The target is a putative amidase domain-containing protein from Clostridium.

Target sequence: MRFLIVMNWTMQRQNIYLRKKAVDYAITYALTPNPQYRYFPLIDDNGGDCANFISQCLLAGGAPMKFSAEYPWWYNHNNTINVLDDTWSISWAVAHSLYYYLKVNQEKGSFGAKGLEVYNKNELDIGDLVFFEDNNNHIFHSAIITAFQNKDPLISHHTFNALNIPIKYSWKYYKIHFLKISL

Starting minibinder: MDENLSPSENKKLYIKNQKKLKKKVAGITTSDIKALAKETAELFPPGSEYDDAVQFLFPLLANAREKKEQEQ

Predicted starting complex, target first:
């Protein structure tokens, strides 16, 4: 008697979001930024490092860079060790653009990391993302879920630098968005 | 504009365009950032907001300023 091995879940593992690797990256660098990447300072309350940090976490989790004509997502070291020579896509660096990059990939089934918006905290896992929206419909902050406390997510982010904080101790927002990440 | 290019060709174009942008930003002030933001949005794909282009330019400005300090 022969048995059949169900191959589909084994063969699809190569494109799975490596949640533990993304979270390990976030825990390592939330309070001490990775010196191999440019840290984006605030200048007159503009700029900041939140999306750059979250993009690094996604990359550590296996998210591929994307250089398509539409909706690219990439970071380039330009073959130097001086991070002041680095370049990046807008979706890598800016929370609003990163949010829509993930959502568009999900909605279209496109190549690249995908974010499925969920509305119940029970659907969240470590490595999933949180985005904050202001009262002008603009996404201004992004964070990664790195732990849970009593089933409530704890987030880590940059600008300001935070490790495993409750959402309520982060920035104030008008809407919050939860994105379940897949590749 | 560049929908006929391969991913490898697009990568080179994006990097080239951002290097040109870094040179432009090195010569401006934060008060002039919004004047550059429209040009920045046109270099990148649809879905980039004007305010997002502003937020994108501040790290480039920081890099230009800090690079100048290193060279002194």

Nothing here is measured: all structures and effects come from computational prediction.

The first candidate is K22R, in binder helix 1, where K22 hydrogen-bonds to the backbone of target L84. The substitution is predicted to be advantageous and enters the parent sequence. R22 keeps that bond and adds another to the backbone of target D86, probably because its broad guanidinium group can bridge neighboring carbonyls.

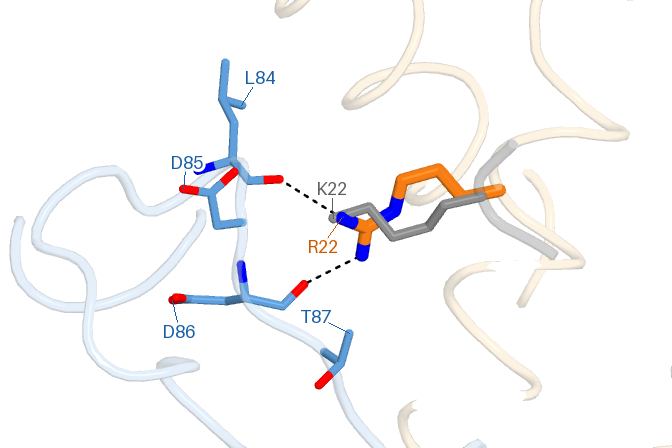
K22R beside target L84, D85, D86 and T87, with the old side chain in gray, the new one in orange and target residues in blue. Here and below, any dashes link polar atoms that lie close in one sampled model; the description keeps to bonds found in a majority of the models.

A62L enlarges a helix 3 alanine that rests against target P41. Predicted affinity decreases, so A62 stays. Leucine finds no partner beyond P41, while binder Q55 and N63 lose hydrogen bonds to target N46 and the L84 backbone, respectively. The extra bulk may nudge the helix out of position.

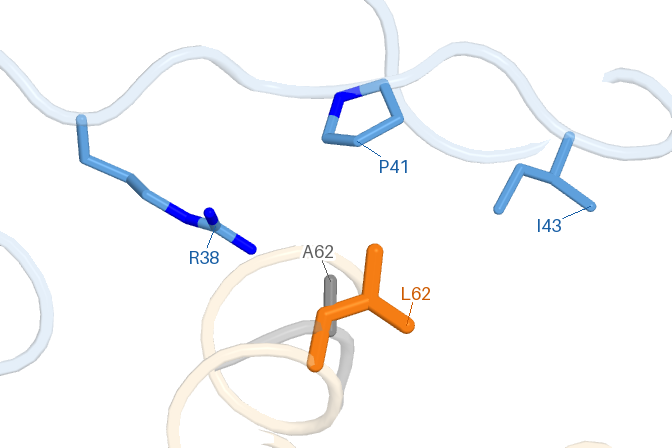
A62L with target R38, P41 and I43.

N10D puts a charge on a helix 1 residue that hydrogen-bonds to the backbone of target F67. The predicted effect is negative, and the parent sequence is unchanged. D10 lies against target F67, S68 and A69, bonding to the A69 backbone instead. Aspartate lacks the amide's hydrogen-bond donor, and its charge may be unwelcome beside a loop bearing target E70.

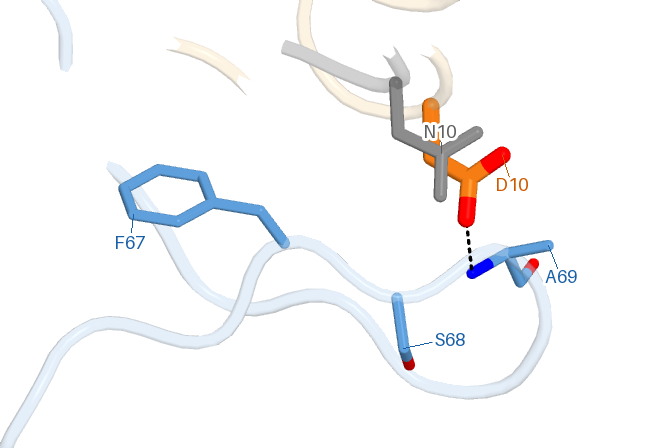
N10D beside target F67, S68 and A69.

P45A replaces a binder loop proline that contacts target A69 and P72. Predicted affinity increases, and the substitution is carried forward. A45 makes no lasting contact with the target, so contacts do not explain the gain; a less constrained loop is one possibility.

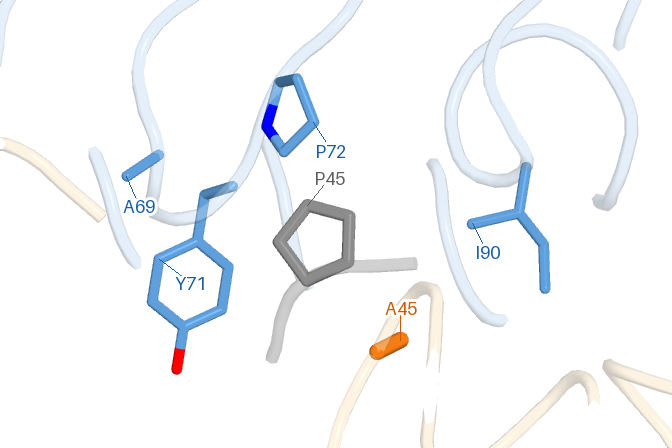
P45A with target A69, Y71, P72 and I90.

F58K/N63D changes helix 3 in two places. F58 lies on target I43 and N46, while N63 touches target R38 and L84, hydrogen-bonding to the former and to the backbone of the latter. The pair is predicted to be damaging and is dropped. K58 retains only I43, and D63 trades the asparagine's contacts for a salt bridge to R38. Binder Q55 also loses its bond to target N46. Lost packing may outweigh the new charge pair, but this candidate cannot separate the two substitutions.

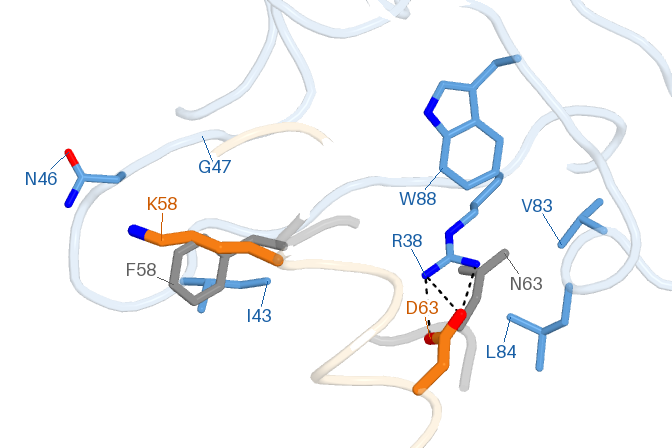
F58K/N63D among target R38, I43, N46, G47, V83, L84 and W88.

R65L, further along helix 3, replaces an arginine that only grazes target I43. Predicted affinity decreases sharply, and R65 is retained. The binder can no longer be placed with confidence, so there are no reliable new contacts to interpret. The arginine's slight contact does not account for so large an effect.

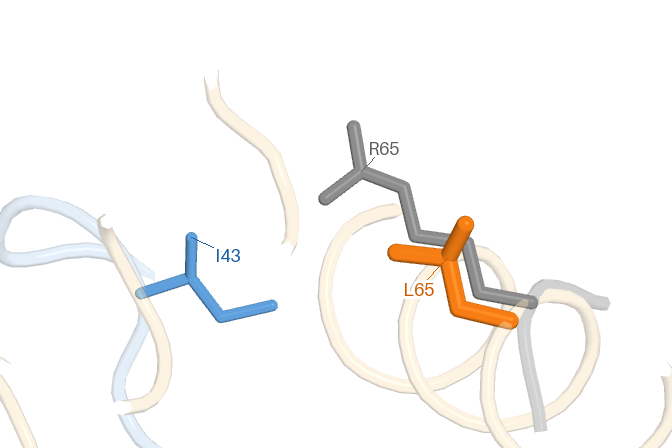
R65L near target I43.

Next comes F58K alone, removing the ring that covers target I43 and N46. The predicted effect is strongly negative, and the parent sequence keeps F58. Lysine still touches I43 and hydrogen-bonds to its backbone, but leaves N46. A thin, charged chain seems a poor replacement for an aromatic face here. F58K could thus explain the loss in F58K/N63D, although the effect of N63D alone remains unknown.

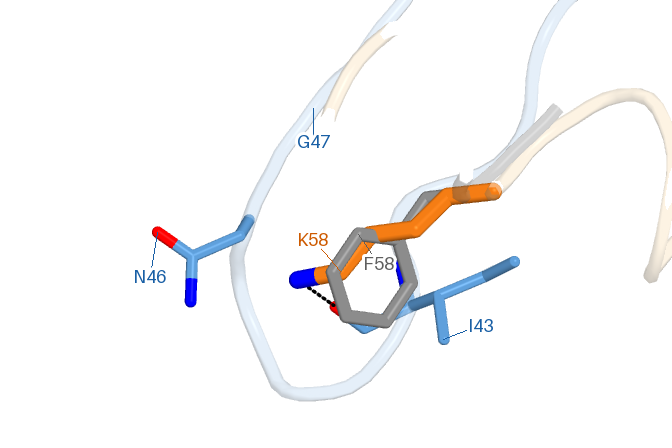
F58K with target I43, N46 and G47.

P59L exchanges a proline within helix 3 that sits against target F40 and W88. This candidate is predicted to be advantageous and becomes the parent sequence. L59 keeps both aromatic partners and also reaches target G47 and A93. It probably fills this hydrophobic pocket more fully, and it restores a backbone NH to the helix. Helix 1 contacts shift too, with binder N10 giving up its bond to target F67.

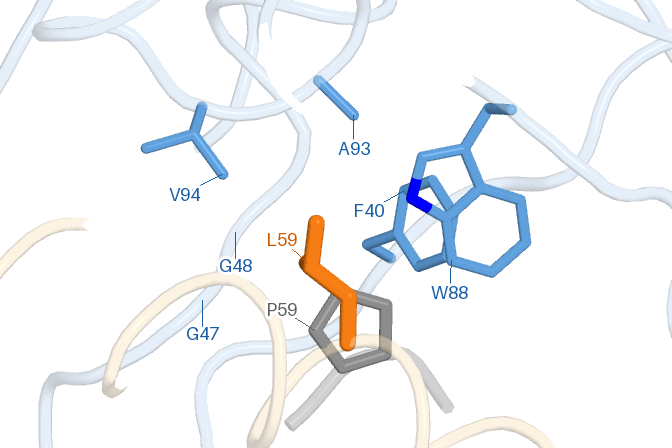
P59L among target F40, G47, G48, W88, A93 and V94.

A64V alters a helix 3 position with no persistent target partner. It is predicted to be tolerated, without benefit, and is not adopted. Valine makes no lasting contact either, which likely explains the neutral result despite some reshuffling of helix 1 contacts.

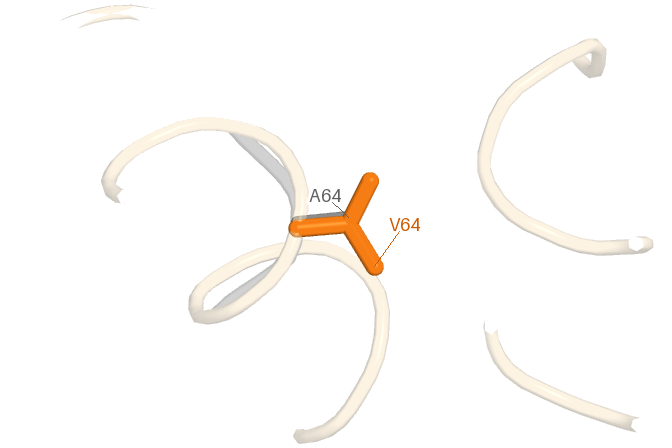
A64V, with no target residue close enough to draw.

N10L makes a hydrophobic residue of the asparagine, which now rests on target S68 and A69. Predicted affinity is essentially unchanged, so N10 remains. Leucine touches only S68. Binder K11 loses contact with target W74 and N76, while binder I15 picks up N76, and such exchanges may roughly cancel.

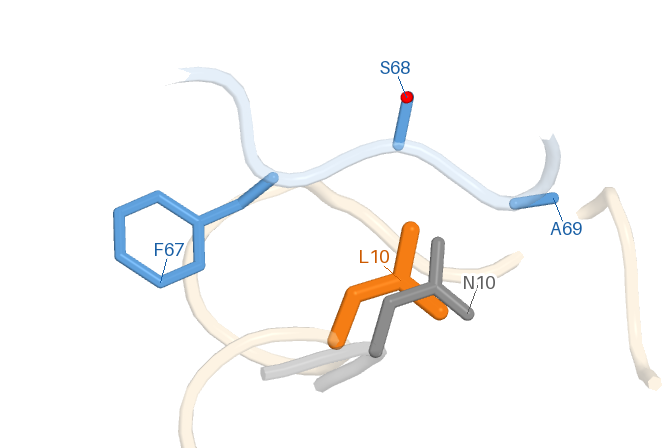
N10L beside target F67, S68 and A69.

F58Y adds a hydroxyl to the ring lying on target I43 and N46. The predicted effect is neutral, and the parent sequence stands. Tyrosine holds both contacts. Set beside the lysine result, this suggests that the ring is what matters and the hydroxyl adds little.

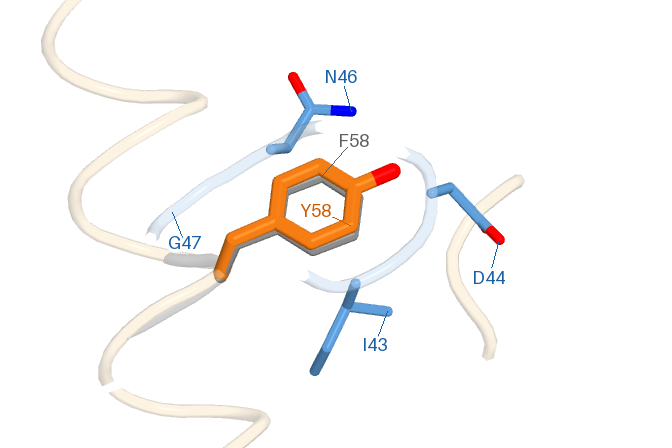
F58Y with target I43, D44, N46 and G47.

M1Y changes the binder's N-terminal residue, which brushes target A69. The substitution is predicted to be damaging and is discarded. Y1 is just as marginal a partner for A69. The cost may be indirect, since binder N10, K11 and Y14 lose packing against target A69, W74 and S89, respectively, though other helix 1 contacts form.

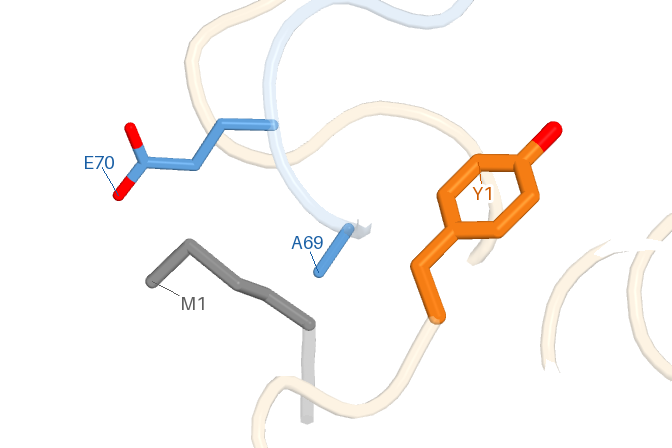
M1Y near target A69 and E70.

E66D shortens a helix 3 side chain that forms a salt bridge with target R38 and leans on target L84. Predicted affinity holds about level, and E66 is kept. Aspartate preserves both interactions, suggesting that either length can deliver the carboxylate.

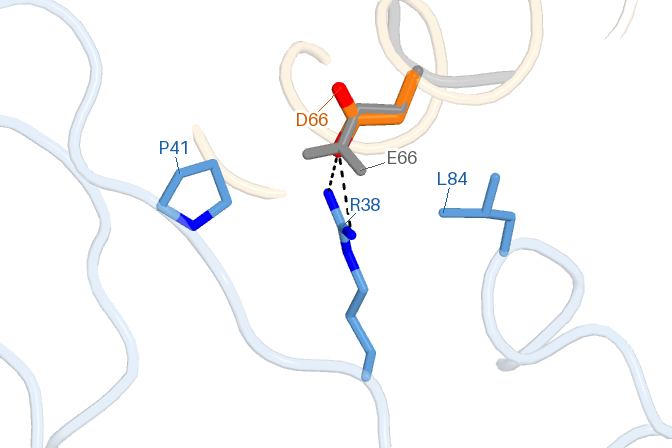
E66D with target R38, P41 and L84.

N10A trims the asparagine that contacts target S68 and A69. It is predicted to be tolerated but is not carried forward. Alanine touches A69 alone, and contacts elsewhere are undisturbed. With leucine also neutral, the amide looks dispensable in this parent sequence. The aspartate penalty may therefore reflect charge, although it arose in an earlier background.

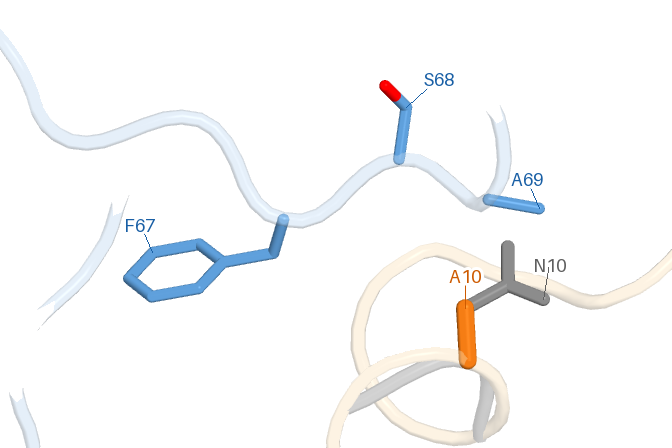
N10A beside target F67, S68 and A69.

D32E/S48T combines conservative substitutions in helix 2 and the loop before helix 3, where neither original residue steadily engages the target. The predicted effect is positive, and both join the parent sequence. E32 still has no regular partner, and T48 just skims target I90. These contacts explain little, and neither substitution can be credited alone.

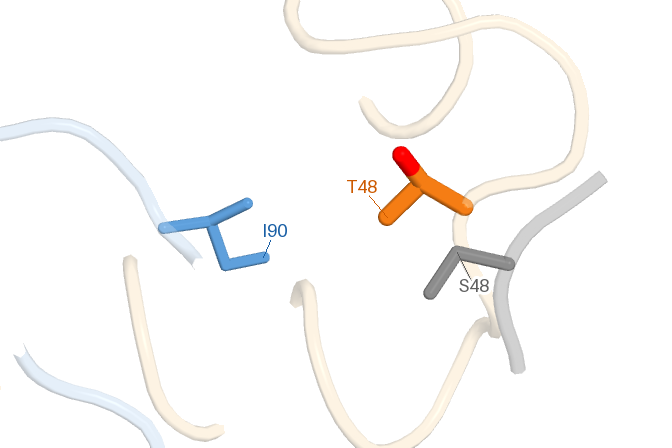
S48T near target I90.

L60N places a polar amide where a helix 3 leucine packs against target W88. Predicted affinity barely moves, and L60 stays. N60 makes only glancing contact with W88, but binder R22 now packs against that tryptophan and binder K19 against target T87, which may compensate.

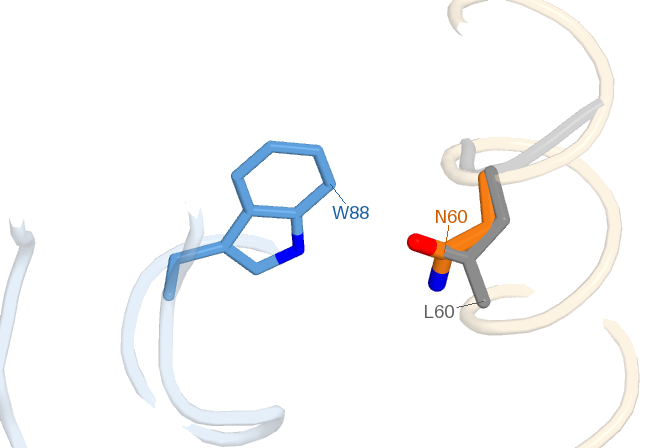
L60N beside target W88.

The best design overall carries K22R/D32E/P45A/S48T/P59L. It is predicted to be a large improvement on the starting minibinder, and its interface is modelled with confidence.

Final sequence: MDENLSPSENKKLYIKNQKKLRKKVAGITTSEIKALAKETAELFAPGTEYDDAVQFLFLLLANAREKKEQEQ

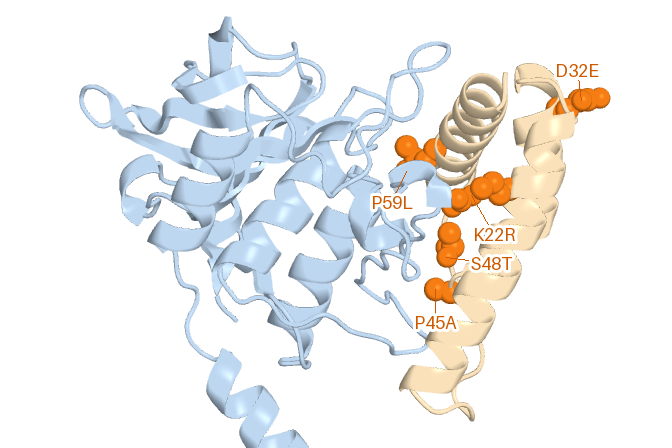
The final complex, with the target in pale blue, the binder in pale orange and side chains that differ from the start as orange spheres.

Against this target, the predictions favor a hydrophobic center on binder helix 3. That means leucine rather than proline at 59 for the pocket formed by target F40, G47, W88 and A93, and phenylalanine or tyrosine at 58 over target I43 and N46. Position 62 does better with a small residue against target P41. Binder F56, never varied, covers target W88 and I90.

Polar contacts flank this center in the model. Binder D52 hydrogen-bonds to target S97 and H138, and binder Q55 to target N46 and the G47 backbone. At the other end, binder N63 and either acidic residue at 66 engage target R38, while binder K67 pairs with target D85. On helix 1, arginine is preferred to lysine at 22 for the backbone of target L84 and D86, and binder K11, Y14, I15 and Q18 line the surface around target W74 and T87. Most of these flanking residues are supported by modelled contacts alone.

The predictions argue against lysine at binder position 58, leucine at 62 and aspartate at 10. They also disfavor R65L and M1Y, while favoring alanine at 45 and the D32E/S48T pair, so a position with little target contact should not be assumed free to change.